Scientist: The target is a DUF2726 domain-containing protein, possibly just one domain of it. Its site is mostly loops and strands, and the binder is a 71-residue minibinder.

Target sequence: MLSSYGEIKIHEVLENAGLPFSEEYEFPDLCGHCNVPLRFDFCVFDDVGDIDFLIEMNGEQHYRPIKKFGGQKAFNRQRENDVKKRRYCLEHGIKLVTIPYYDEGKISYDYIMRAAGYK

Starting binder: MVRKLNRRENRKEKRELLKRFKRKVRDNERRGIKWLAEFFARFLKKFEKMPLEEFGKFFYEYKERKFKANQ

Structure prediction before any mutation:
């Protein structure tokens, strides 16, 4: 099992709400340093099949170096990729919902939709 | 306030929307994401069967919702 608790919870919320979504969503023109595709945890679609918003579940490694995730070097790479993702969404007018690990217990339909600008 | 489209404009928009759904179905089938391909296929069928006047009302309301959500 590679999914975090937060990702599992988000999946349950989206599925229970009947919202159409895809997991590990990537764009052909968004890649990391070694031409490796960057992925978003979820993509939620609207009534005409356009992207409504993207969701990232950010674990602790997004906020500080963690030894088992590769320490400072991995953390710096992670930050660089996070900047690329954020910039891409801004440039394309795509809403990006970022959920920090310390909000895992707060994940709900209302939480997600508020973060996406609906409430 | 979102502008209401005339009949010719709505026909063009409907045609373009159908083309987009066909591409989404094909692309997701190639990716192996069966449920998403089926999801878009249901929308494709829904809009193919929709009378133009009903489409016009739907599309106006959709644009209204999107405009409001982006403020």

How do they meet?

Colleague: Every structure and outcome here is predicted, not measured. The binder's Leu17, Phe21, Phe58 and Tyr62 surround Val48 in a target loop, while its Arg20, Arg65 and Lys66 pair with nearby aspartates. Its second helix lies against the target's Pro20, Phe21, Ser22 and Phe45.

Scientist: Is predicted binding impaired by K24I with F58D?

Colleague: Yes, severely. The binder's Lys24 hydrogen-bonds to the backbone of target Gly49, and its Phe58 rests against target Val48. The variant cannot be placed reliably, so its contacts are unknown. Losing that bond and bringing a negative charge toward an acidic loop could both hurt. The starting design stays.

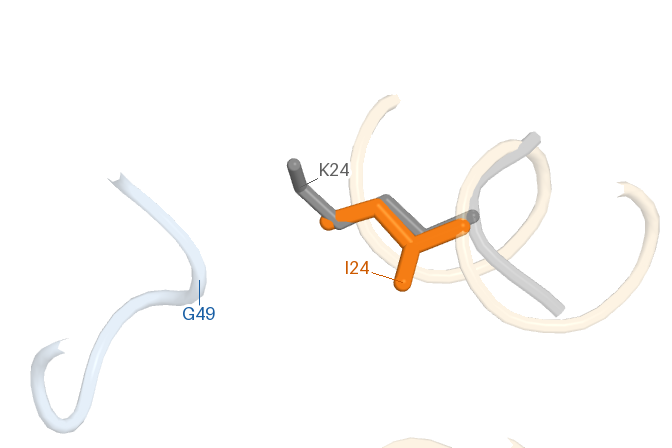
K24I is shown near target Gly49, with the old side chain gray, the new one orange and the target's residues blue. Dashes in these pictures mark polar contacts in a single prediction; the text follows the consensus of the predictions, so the two can differ.

Scientist: True or false: F21L with N28Y would cost the binder some predicted binding.

Colleague: False; it gains, and this becomes the best design so far. In helix 1, Leu21 only grazes target Val48 and Gly49, where phenylalanine packed. Tyr28 brushes target Tyr25 and Phe45, whereas asparagine had no steady partner. The benefit may lie elsewhere: binder Phe47 now meets target Val48, and binder Asn70 hydrogen-bonds to target Lys95.

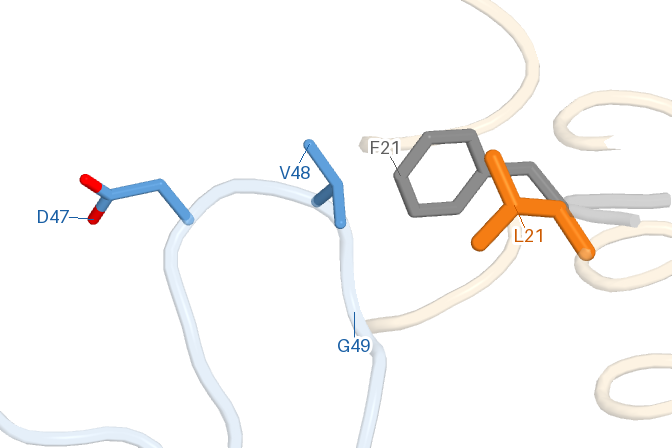
F21L is shown beside target Asp47, Val48 and Gly49.

Scientist: Sort L36V with F43L into one of three bins: stronger binder, weaker binder, or no change.

Colleague: A far stronger binder, as modelled, so both helix 2 edits carry forward. Position 36 goes from packing against target Ser22 and Phe45 to skimming target Phe21 and Phe45. Binder Phe43 spanned target Asp47 through Gly49, while leucine concentrates on Val48. Binder Tyr28 gains a hydrogen bond to target Ser22, and binder Lys66 trades its salt bridge with target Asp52 for a bond to Ile51's backbone. Together, the smaller side chains may let the helices settle better.

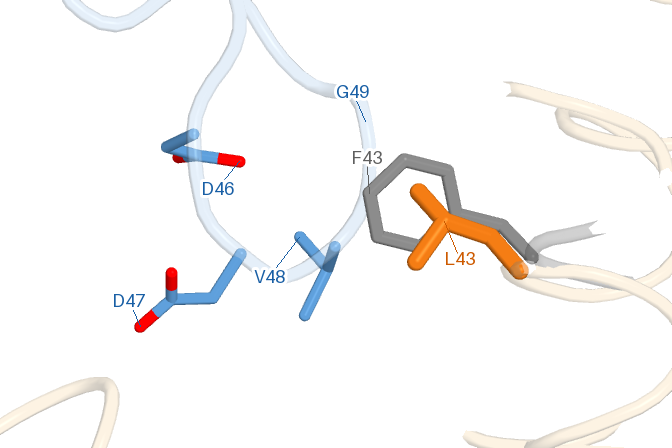
F43L is shown against the target loop from Asp46 to Gly49.

Scientist: Is binding impaired by going smaller still, with L43V?

Colleague: Yes, it's predicted to be, so leucine stays. Both side chains contact target Val48, and binder Phe39 even adds contact with target Gly49. The contacts don't explain the loss, though valine's shorter reach and poorer fit in helices might.

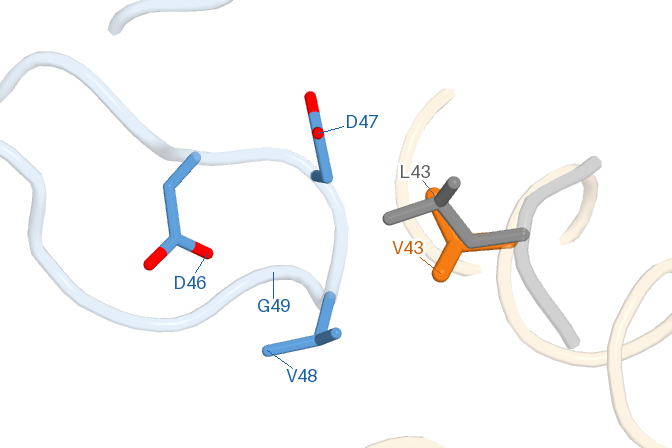
L43V is shown with target Val48 and its loop neighbors.

Scientist: True or false: L17Q with L21V would cost some binding.

Colleague: True, predicted binding is lost, and neither is kept. Binder Leu17 lay against target Val48, but glutamine finds no lasting contact. Binder Val21 still grazes that valine but no longer reaches target Gly49. Thinner hydrophobic cover probably outweighs the new hydrogen bonds from binder Arg20 to the loop's backbone.

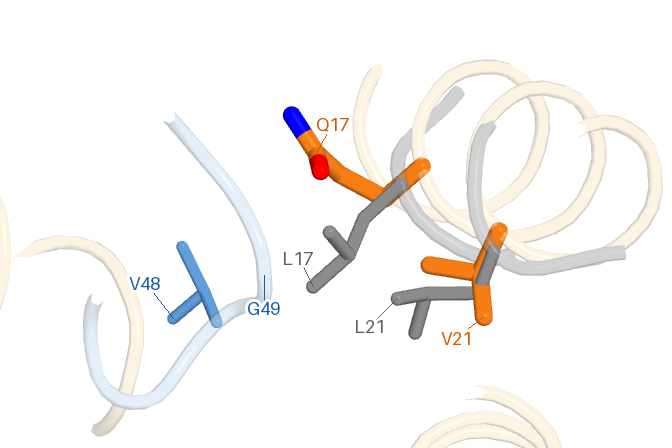
L17Q and L21V are shown near target Val48 and Gly49.

Scientist: Where does W35F with F39Y belong: stronger, weaker or unchanged?

Colleague: About unchanged in the prediction, so the best design so far stands. Binder Trp35 covered target Pro20 and Phe21, whereas phenylalanine just brushes Leu19 and Pro20. At binder position 39, tyrosine keeps target Pro20 and loses Phe45, but hydrogen-bonds to Asp46's backbone. New polar contacts may offset the lost packing.

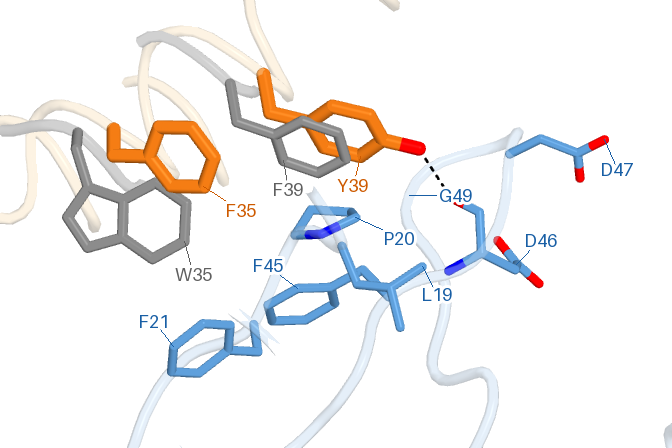
W35F and F39Y are shown with target residues including Pro20, Phe21, Phe45 and Asp46.

Scientist: Do K24Y and W35V together impair binding?

Colleague: Yes, computed binding falls, and both are dropped. Binder Lys24, which by this step hydrogen-bonds to target Tyr25, becomes a tyrosine that hardly reaches target Gly49. Binder Val35 loses tryptophan's contacts with target Pro20 and Phe21. Either loss could be responsible.

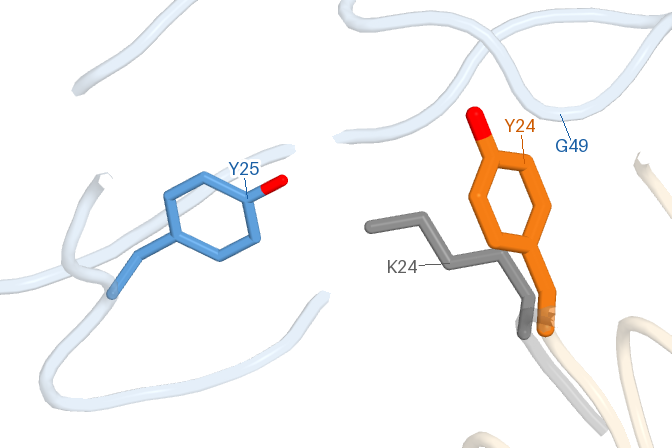
K24Y is shown with target Tyr25 and Gly49.

Scientist: True or false: F40N with N70Y would weaken binding.

Colleague: False; predicted binding is roughly retained, though the pair isn't adopted. Binder Phe40 sat against target Phe45 and Gly49, while asparagine only skims Gly49. In helix 3, Tyr70 loses asparagine's faint contact with target Lys95. Binder Lys24 may compensate, leaving target Tyr25 for the loop's backbone and a salt bridge with Asp50.

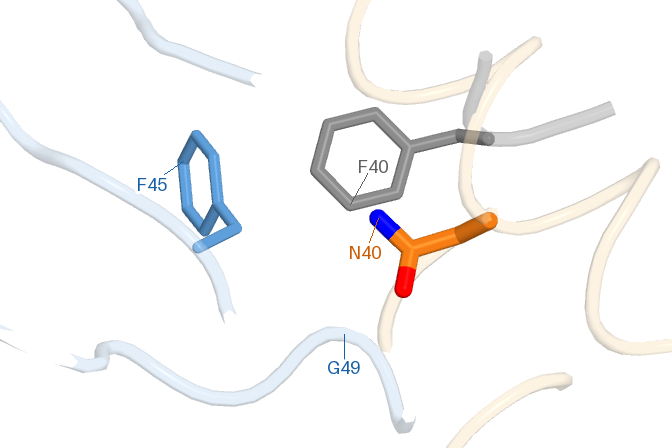
F40N is shown beside target Phe45 and Gly49.

Scientist: Stronger, weaker or no change for L17F with F39W?

Colleague: Weaker, by prediction, so neither stays. Binder position 17 still meets target Val48, and position 39 adds target Gly49 to Pro20 and Phe45. However, the salt bridge between binder Arg20 and target Asp50 disappears, as do helix 3's contacts with target Ile51 and Tyr118. The added bulk may shift the binder.

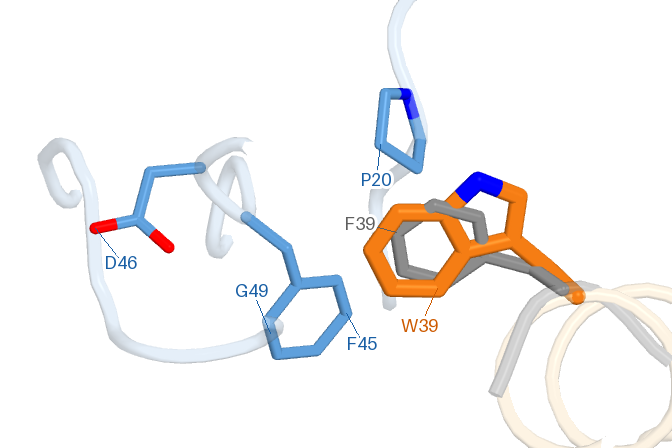
F39W is shown among target Pro20, Phe45, Asp46 and Gly49.

Scientist: Is binding impaired by F39Y with L43R?

Colleague: Yes, the predicted loss is large, and the pair is discarded. Binder Tyr39 keeps target Pro20 but loses Phe45. Binder Arg43 gives up leucine's contact with target Val48 for a salt bridge with Asp47. Since F39Y is tolerated in another pairing, suspicion falls on putting a charge among the hydrophobic residues around Val48, though this step doesn't isolate it.

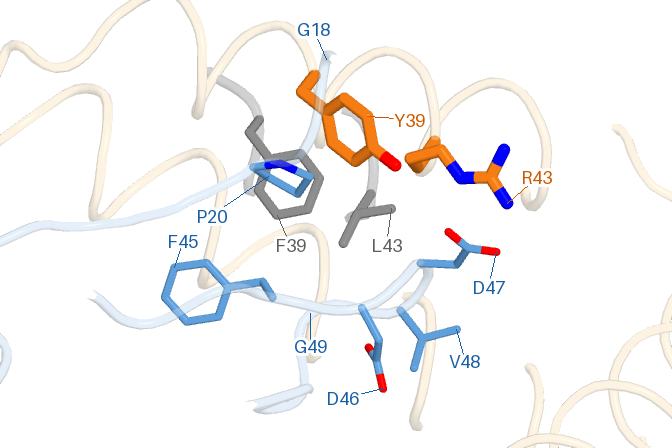
F39Y and L43R are shown with target residues including Pro20, Phe45, Asp47 and Val48.

Scientist: True or false: F40L would cost the binder some of its hold.

Colleague: True, modelled binding drops, so phenylalanine stays. Leucine loses the ring's packing against target Phe45 and keeps only a light touch on Gly49. That can't be the whole explanation, because asparagine loses the same packing with no clear penalty when paired with N70Y.

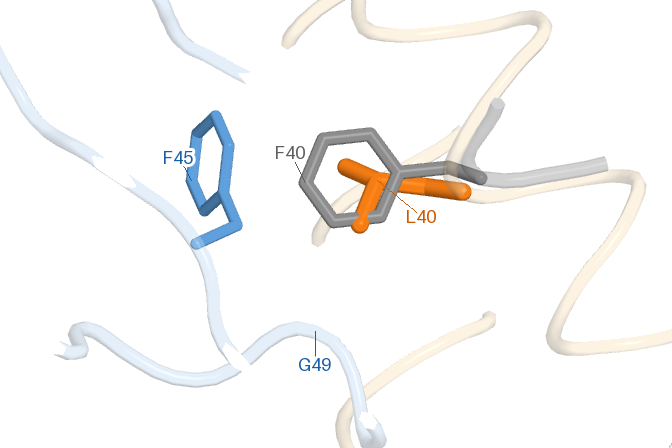
F40L is shown next to target Phe45 and Gly49.

Scientist: Which bin takes Y28S with K66N: stronger, weaker or no change?

Colleague: Weaker, as computed, and neither carries forward. Binder Ser28 loses tyrosine's packing and hydrogen bond with target Ser22. Binder Asn66 merely brushes target Asp46, where lysine made a salt bridge while also bonding to Ile51's backbone. Both replacements are shorter and one removes a complementary charge, so either may contribute.

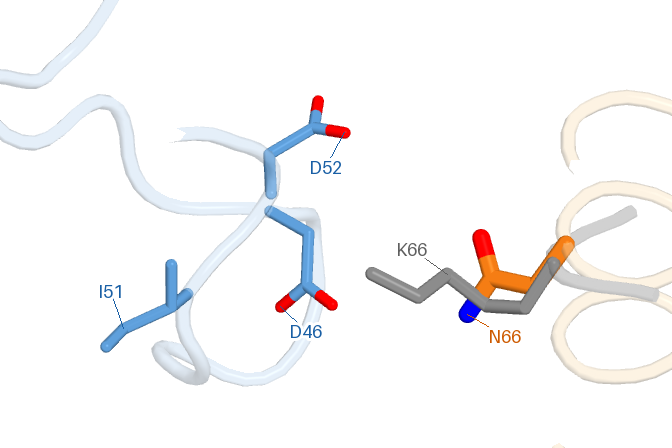
K66N is shown with target Asp46, Ile51 and Asp52.

Scientist: Is binding impaired by W35K?

Colleague: Not at all; it's predicted to be enhanced, making this the best design so far. Tryptophan's packing against target Pro20 and Phe21 gives way to a salt bridge with Glu15, on a target helix. Lysine's long, positively charged side chain seems to suit this spot better than a large ring.

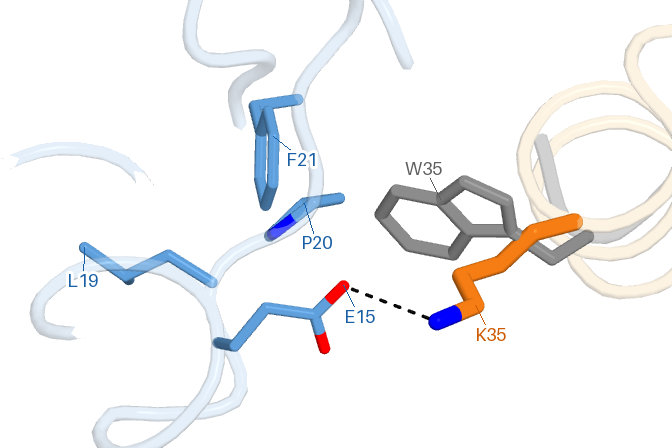
W35K is shown with target Glu15, Leu19, Pro20 and Phe21.

Scientist: True or false: K19R with F39S would sacrifice some binding.

Colleague: True, a great deal in the prediction, so both are set aside. Binder position 19 has no steady target partner before or after. Binder Phe39 now lies against target Pro20, Phe45 and Gly49, and serine holds none of them. Leaving that patch uncovered is the likelier cause.

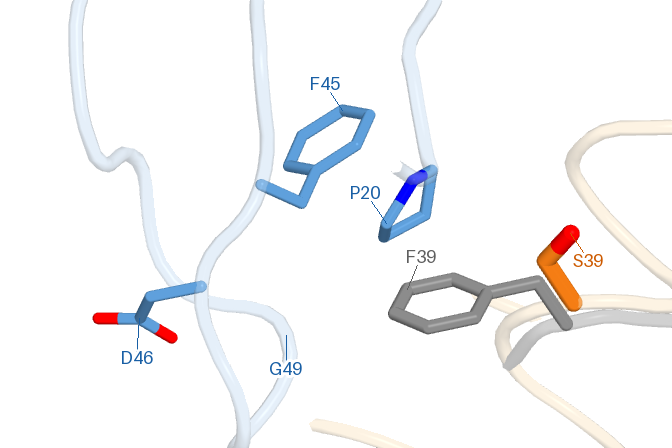
F39S is shown facing target Pro20, Phe45, Asp46 and Gly49.

Scientist: Sort L17F with F39H: stronger, weaker or no change.

Colleague: Far weaker, as modelled, and neither is kept. Binder Phe17 meets target Val48 as leucine did, but binder His39 retains only target Pro20, losing Phe45 and Gly49. A more polar ring may suit that patch poorly. Binder Arg20 also loses target Asp50, as in the other step containing L17F, so both edits may matter.

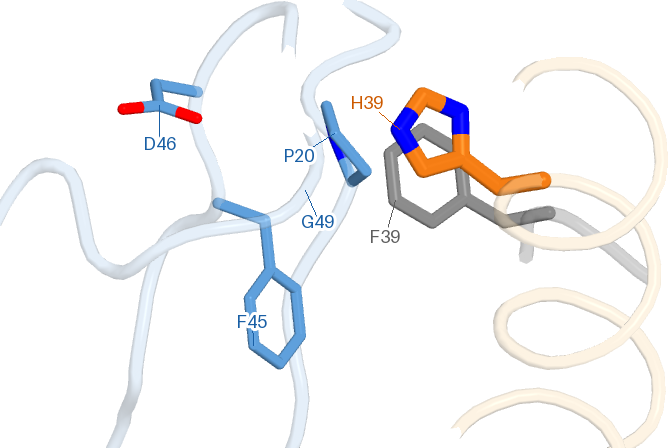
F39H is shown near target Pro20, Phe45, Asp46 and Gly49.

Scientist: Is binding impaired by F39W with Y62I?

Colleague: No, it's predicted to be about preserved, and the best design so far stands. Binder Trp39 keeps phenylalanine's three partners. In helix 3, Ile62 loses tyrosine's hydrogen bond to target Asp46 but still lies against Asp46 and Val48, adding Asp47. New packing by binder Phe58 and Phe59 may offset lost polar contacts, including binder Arg65's salt bridge with target Asp47.

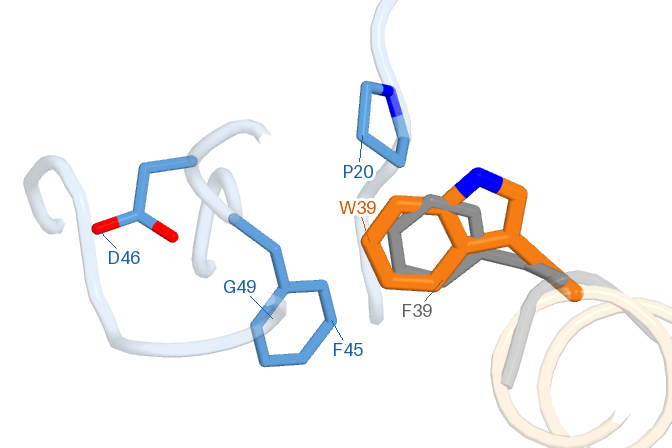
F39W is shown alongside target Pro20, Phe45, Asp46 and Gly49.

Scientist: Which design comes out best overall?

Colleague: The one carrying F21L, N28Y, W35K, L36V and F43L. It is predicted to bind far better than the start, with a confidently modelled interface.

Its sequence: MVRKLNRRENRKEKRELLKRLKRKVRDYERRGIKKVAEFFARLLKKFEKMPLEEFGKFFYEYKERKFKANQ

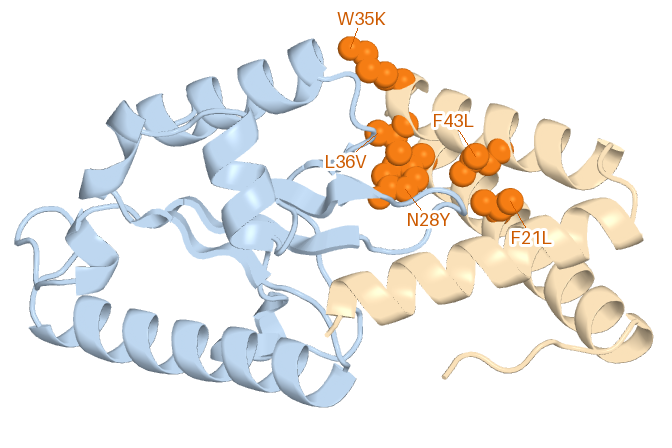
The whole final complex is shown with the target pale blue, the binder pale orange and the side chains that differ from the start as orange spheres.

Scientist: So what does this target want from a binder?

Colleague: The predictions favor a hydrophobic pocket for target Val48, built from the binder's Leu17, Leu43, Phe47, Phe58 and Tyr62. Beside it, they favor a large hydrophobic ring at binder position 39, over target Pro20 and Phe45, and phenylalanine rather than leucine at 40. Binder Val36 is favored together with Leu43.

Around that core, they favor positive charges facing the target's acids: binder Arg20, Lys35, Arg65 and Lys66 pair with target Asp50, Glu15, Asp47 and Asp46, respectively. Binder Lys24 and Tyr28 add hydrogen bonds to target Tyr25 and Ser22.

On the binder, they disfavor valine at 43. With less certainty, because those edits come in pairs, they also disfavor a charge at 43 or 58, serine or histidine at 39, and glutamine or phenylalanine at 17. A new salt bridge looks useful at the rim, but not at the expense of the pocket around target Val48.